Substitutions in an antibody Fv against an LprI domain protein

The target is the lysozyme inhibitor LprI N-terminal domain-containing protein from Hypericibacter adhaerens.

Target sequence: MLAAVLAGATFARAEAGSSERDQQYAAWRDTYYGANVIEYCGLVSEEVKDGFRRKVRFLRAWSELPPAIEWRIRVWAAVRADYQYLDHSLGGHRIWCESDGLTAVRSFLAFRERELAKEAGE

Starting Fv, with heavy (H:) and light (L:) chains each numbered sequentially: VH: EVQLVESGGGVVQPGGSLRLSCAASGFTLSGQYMHWVRQAPGKGLEWVSVILALGSYTYYADSVKGRFSISRDDSKNSLYLQMNSLRTEDTALYYCAKDSRWGIDSNGRFILAIDVWGQGTTVTVSS VL: QSVLTQPPSASGTPGQRVTISCSGSSSNFGGAYINWYQQLPGTAPKLLIYSNNKRPSGVPDRFSGSKSGTSASLAISGLQSEDEADYYCAAYEDVVFPVFGGGTKLTVL

Nothing here was measured at the bench; every structure and every effect on binding is a computational prediction.

As for H:R109E + H:L112F, the first step, the binder is predicted to end up binding far worse than the start. Neither H:Arg109 nor H:Leu112, both in CDR-H3, holds a steady contact with the target, and the variant cannot be placed reliably, so contacts do not explain the loss. Reversing a charge and enlarging a side chain might disturb the loop itself. The start remains the running best.

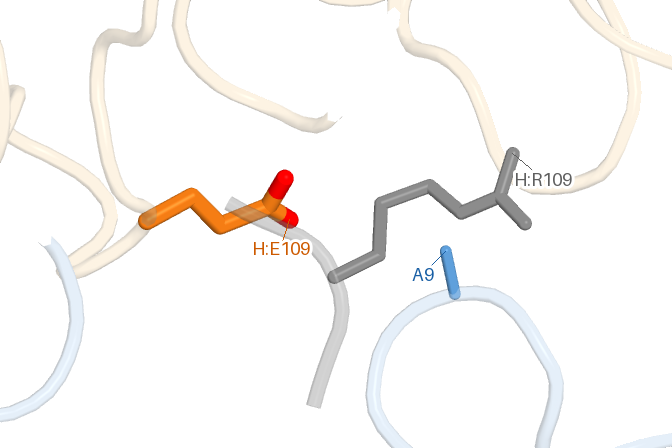
H:R109E near target Ala9, with the variant laid onto the earlier pose; in the close-ups the old side chain is gray, the new one orange and target residues blue. Each close-up shows one of several predicted models, with close polar atoms joined by dashes; the text counts only contacts that most of the models share.

Once H:L52T + H:Y59T + H:R101K is in the sequence, predicted affinity is much lower. In CDR-H2, H:Leu52 lies against target Ala78 and Val79, and H:Tyr59 against Trp71 and Val75. In CDR-H3, H:Arg101 rests on target Tyr83 and Leu86. Two small, polar threonines probably cover this nonpolar surface poorly, but no dependable pose emerges and the three effects cannot be separated. None is kept.

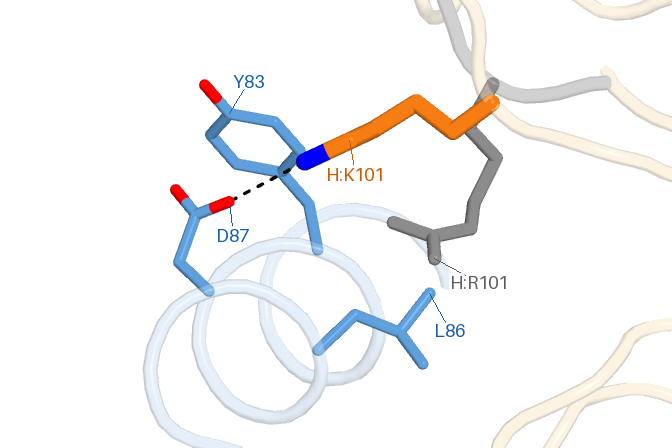
H:R101K with target Tyr83, Leu86 and Asp87.

The computed consequence of H:F110I + L:V96T is greatly weakened binding. H:Phe110 of CDR-H3 spans target Val79, Arg80 and Tyr83, while L:Val96 of CDR-L3 also meets Val79. Isoleucine lacks the broad ring, and threonine puts a hydroxyl where a methyl was. Either could spoil the packing around Val79, though the variant's placement is too uncertain to tell. Both are dropped.

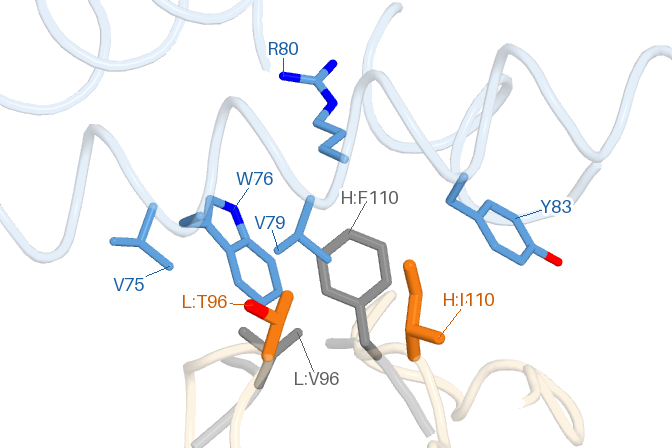
H:F110I + L:V96T with target Val75, Trp76, Val79, Arg80 and Tyr83.

Checked in silico, H:G31Y + H:Y33N + L:V95L looks like a downgrade. In CDR-H1, H:Gly31 only grazes target Leu86, and H:Tyr33 packs against and hydrogen-bonds to Asp82. L:Val95 sits among target Val75, Trp76 and Val79. Added bulk at H:31 or L:95, or the shorter side chain at H:33, could be responsible; with no trustworthy pose, the question stays open and the start stands.

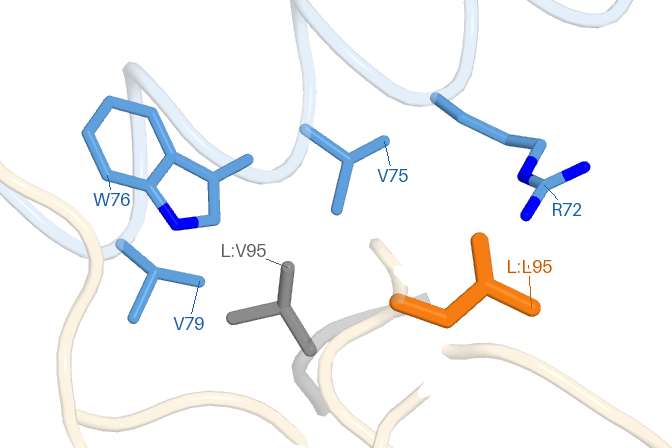
L:V95L with target Arg72, Val75, Trp76 and Val79.

As for H:I104V, the binder is expected to bind worse. H:Ile104 in CDR-H3 leans on target Tyr83, and valine is one carbon shorter. Reduced reach toward the ring is a reasonable guess, but the model gives no firm pose to confirm it. Isoleucine stays.

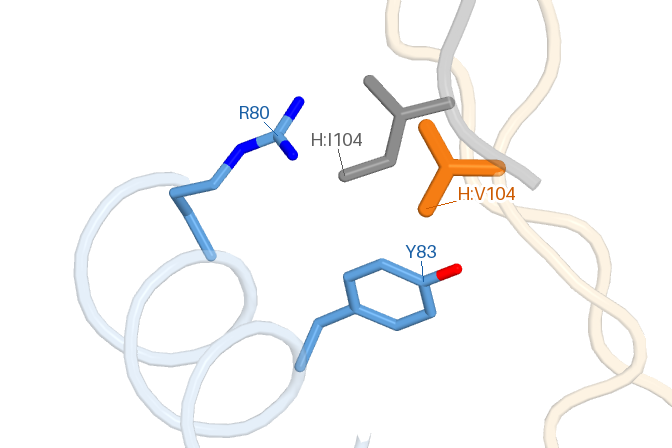
H:I104V with target Arg80 and Tyr83.

With H:Y57R + H:F110S in the sequence, predicted affinity is essentially unchanged. H:Tyr57 of CDR-H2 hydrogen-bonds to target Asn36 and packs against it and Ala78. Arginine retains the hydrogen bond and the Ala78 contact, and adds a salt bridge to Glu39. H:Ser110 keeps only Tyr83 of the phenylalanine's three partners. Nearby, H:Tyr33 gains target Tyr83, H:Ile104 loses it, and H:Arg101 leaves Leu86. The new charge pair may offset the lost packing, and the pair of substitutions is not adopted.

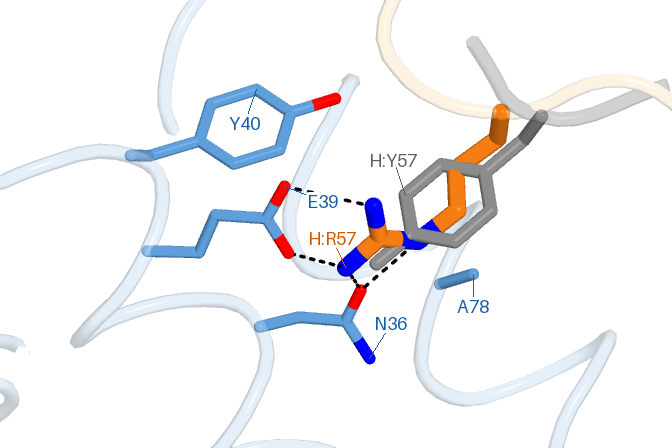
H:Y57R with target Asn36, Glu39, Tyr40 and Ala78.

The predicted consequence of H:Y59M + L:D94M is weakened binding. This step removes the ring lying on target Trp71 and Val75, along with the CDR-L3 carboxylate that forms a salt bridge with Arg72. Flexible, neutral methionine reproduces neither feature. The variant has no well-defined pose, so either loss might matter, and the start is still the running best.

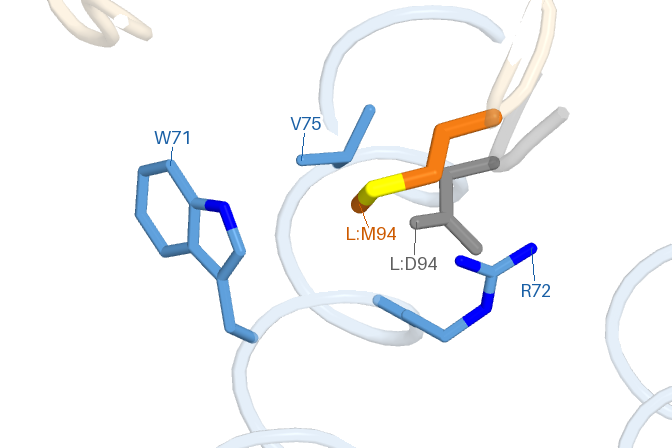
L:D94M with target Trp71, Arg72 and Val75.

Checked in silico, H:N107L + H:F110M + L:V96F looks like a large downgrade. H:Asn107 in CDR-H3 merely brushes target Ala7, Gly8 and Phe11. The other two positions both meet Val79, and a ring is taken from one and added to the other. Shape may count here as well as hydrophobicity, although no reliable complex supports that reading. All three are discarded.

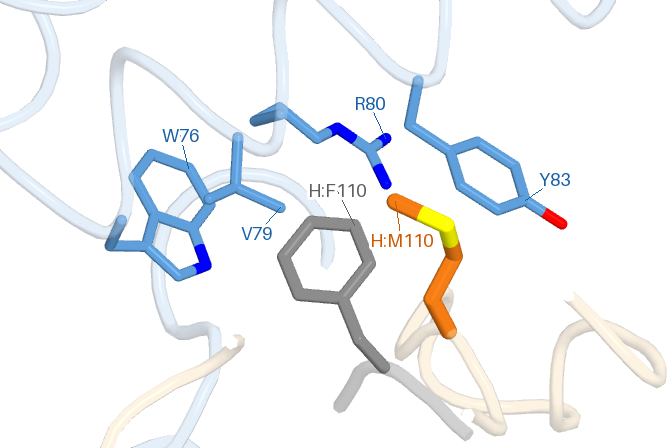
H:F110M with target Trp76, Val79, Arg80 and Tyr83, with the variant laid onto the earlier pose.

As for H:Y57H + H:G108D + L:D94N, the binder is predicted to end up binding better. H:His57 preserves the hydrogen bond to target Asn36 and packs against Tyr40 and Ala78. In CDR-H3, H:Gly108 scarcely reaches target Trp76, whereas H:Asp108 packs against it, makes a backbone hydrogen bond with it and forms a salt bridge with Arg80. L:Asn94 gives up the Arg72 salt bridge and only skims Arg72 and Val75, so an improvement is possible without that charge pair. An acid suits the basic surface beside H:108, but the credit belongs to the trio, which becomes the running best.

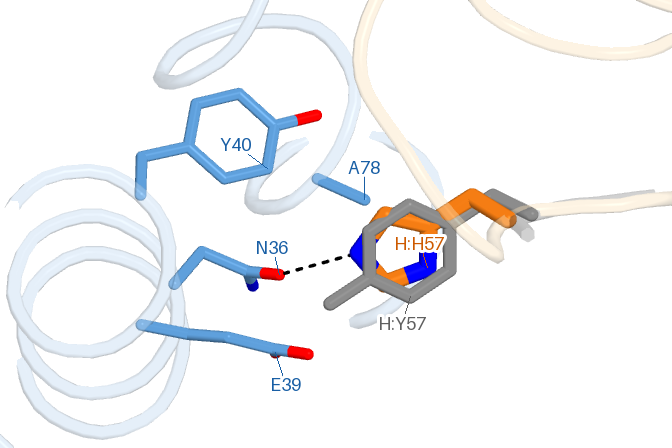
H:Y57H with target Asn36, Glu39, Tyr40 and Ala78.

Once H:T58K + H:L112F is added, predicted affinity is higher. Position H:58 in CDR-H2 has no stable target contact as either threonine or lysine. H:Phe112, however, reaches target Val79, which the leucine did not, plausibly extending the nonpolar cover. The same substitution appeared in the first step with another partner and background, so that loss need not reflect the ring itself. Both substitutions are carried forward.

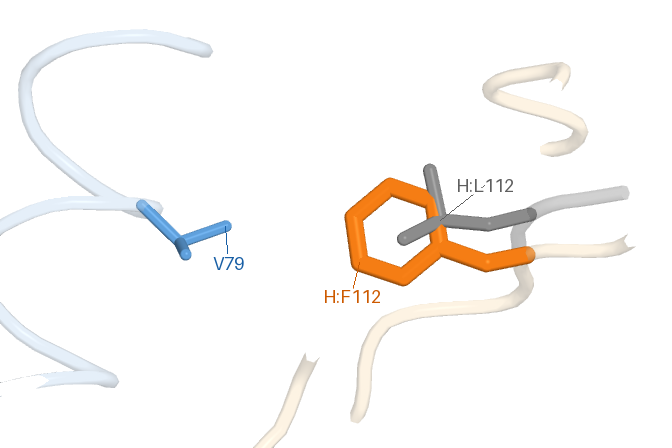
H:L112F with target Val79.

The modelled consequence of H:S56L + L:F97G is sharply weakened binding. H:Ser56 in CDR-H2 lies just within reach of target Glu39, an unpromising neighbor for leucine. L:Phe97 in CDR-L3 covers target Trp71 and Val75, and glycine removes that side chain altogether. An uncovered hydrophobic patch is a likely cause, but the pose is unresolved and neither substitution is isolated. The running best holds.

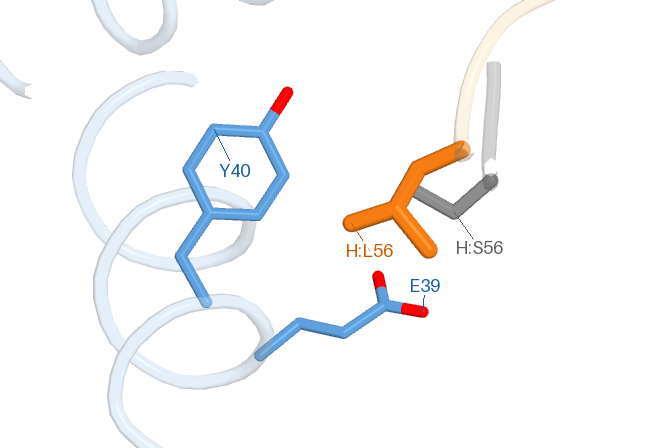
H:S56L with target Glu39 and Tyr40.

Checked in silico on its own, H:Y59M looks like a major downgrade. Methionine still touches target Trp71 and Val75, but the binder shifts. H:Leu52 loses target Val79 and Asp82, and H:Ala53 loses Leu86, while H:Tyr33 gains Val79 and L:Val96 gains Val75. The rigid tyrosine ring seems to help seat the whole Fv, which fits the earlier losses involving threonine and methionine here. Tyrosine is retained.

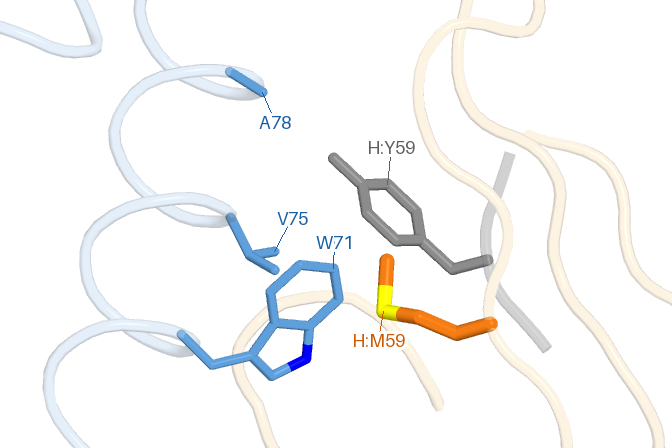
H:Y59M with target Trp71, Val75 and Ala78.

As for H:L52I + H:F112W + L:F97V, the binder is expected to end up binding worse. H:Ile52 keeps target Asp82 but lets go of Val79, H:Trp112 still meets Val79, and L:Val97 no longer holds Trp71 or Val75. The pose moves: H:Tyr33 picks up target Val79, but H:Ala53, H:His57 and H:Phe110 lose Leu86, Tyr40 and Trp76, respectively. All three replacements are hydrophobic, which suggests that size and branching matter too. None is taken up.

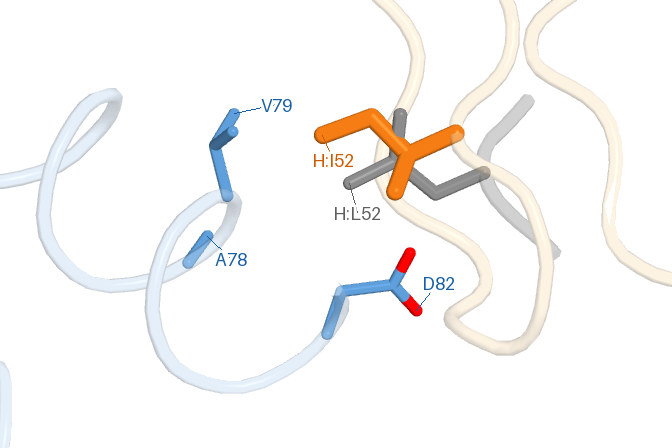
H:L52I with target Ala78, Val79 and Asp82.

Once H:Y33N alone is made, predicted affinity is higher. H:Tyr33 packs against and hydrogen-bonds to target Asp82, while asparagine makes only glancing contact with Tyr83. H:Leu54 gains packing against target Asp82 and Leu86, as H:Leu52 loses Asp82, H:Ala53 loses Leu86 and H:His57 loses Tyr40. Removing the bulky ring may let CDR-H2 settle differently, though the contacts offer no clear explanation. The loss in the fourth step therefore probably reflects the accompanying substitutions or the earlier background. This variant becomes the running best.

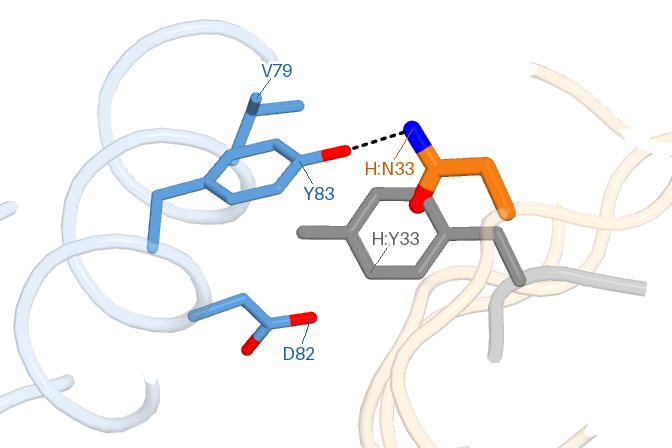
H:Y33N with target Val79, Asp82 and Tyr83.

The predicted consequence of H:N33G is greatly weakened binding. The faint contact with target Tyr83 disappears, and L:Phe97 loses Val75. Yet H:Ala53 gains target Leu86, H:Ile104 gains Tyr83, and H:Arg101 forms a salt bridge with Asp82, so the contacts hardly account for the drop. Perhaps H:33 needs a modest side chain to support the surrounding loops, with tyrosine too large and glycine too flexible. Asparagine stays.

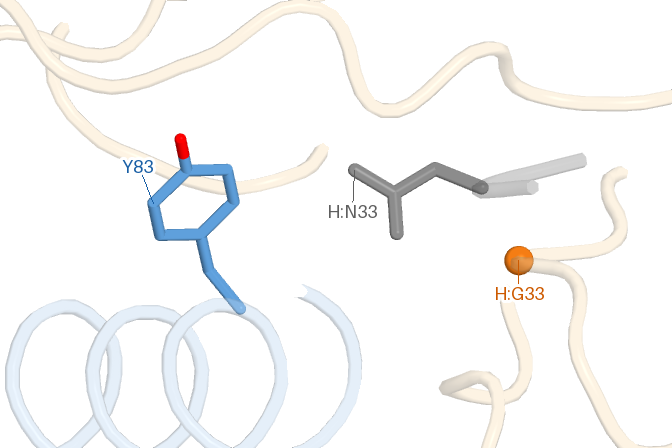
H:N33G with target Tyr83.

Checked in silico, H:F112Q looks like a steep downgrade. In the running best, H:Phe112 packs against both target Val79 and Tyr83; glutamine loses the first and only brushes the second. A polar amide is presumably a poor substitute for a ring on this surface. This single substitution supports a role for phenylalanine in the earlier gain with H:T58K, and phenylalanine remains.

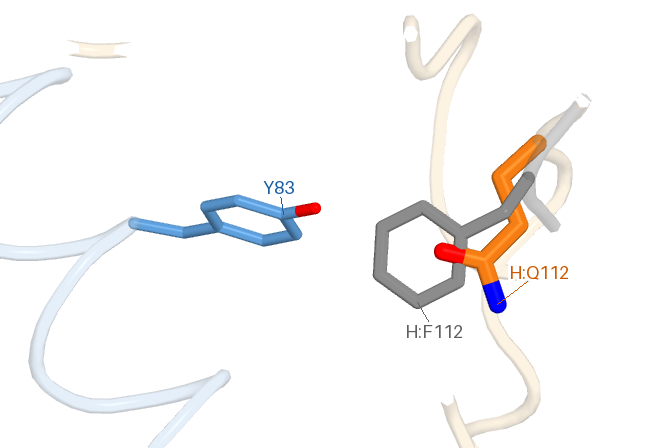
H:F112Q with target Tyr83, with the old binder laid onto the new pose.

As for H:I104P, the binder is predicted to bind worse. H:Ile104 now only grazes target Arg80, as does proline, but H:Asp108 loses its packing against Trp76. Proline restricts the backbone and may reshape CDR-H3. Since valine also fares worse, the full isoleucine side chain may help support the loop, and it is kept.

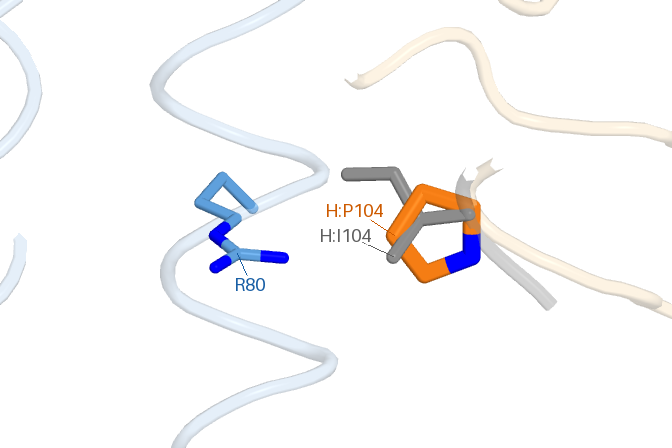
H:I104P with target Arg80.

The best design overall comes from the fourteenth step and carries H:Y33N + H:Y57H + H:T58K + H:G108D + H:L112F + L:D94N. It is predicted to bind far better than the start, and its interface is modelled with confidence.

Final sequence: VH: EVQLVESGGGVVQPGGSLRLSCAASGFTLSGQNMHWVRQAPGKGLEWVSVILALGSHKYYADSVKGRFSISRDDSKNSLYLQMNSLRTEDTALYYCAKDSRWGIDSNDRFIFAIDVWGQGTTVTVSS VL: QSVLTQPPSASGTPGQRVTISCSGSSSNFGGAYINWYQQLPGTAPKLLIYSNNKRPSGVPDRFSGSKSGTSASLAISGLQSEDEADYYCAAYENVVFPVFGGGTKLTVL

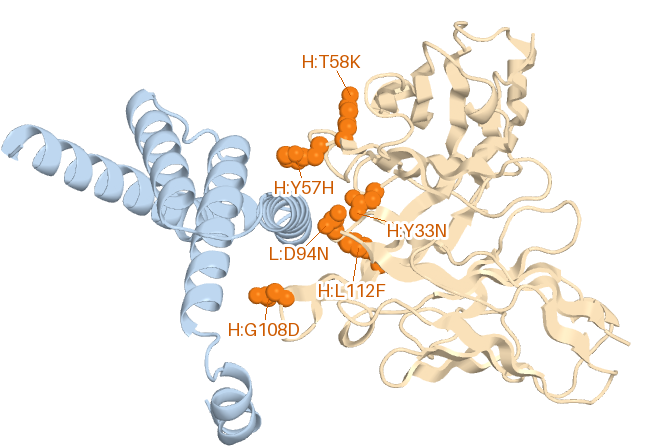
The final complex, with the target pale blue, the binder pale orange and side chains that differ from the start shown as orange spheres.

The predictions favor close-fitting nonpolar cover of the target helix running from Trp71 to Asp87. Aromatic rings at H:59 and L:97 cover Trp71 and Val75. Phenylalanines at H:110 and H:112 meet Val79 and Tyr83, with H:Phe110 also reaching Trp76 and Arg80. Aliphatic H:Leu52, L:Val95 and L:Val96 fill in around Val79, and H:Leu54 lies against Tyr40, Asp82, Tyr85 and Leu86. The evidence is most direct for H:59 and H:112, which were changed singly.

Around that core, the favored design places a hydrogen-bonding side chain at H:57 for target Asn36 and arginine at H:101 for Asp87. An acid at H:108 sits against target Trp76 and pairs with an arginine, Arg29 in the final model and Arg80 earlier. The models prefer asparagine at H:33 and isoleucine at H:104, while the salt bridge to target Arg72 appears dispensable. They generally disfavor replacing the core rings with smaller, flexible or polar side chains, and they argue against glycine at H:33 and valine or proline at H:104.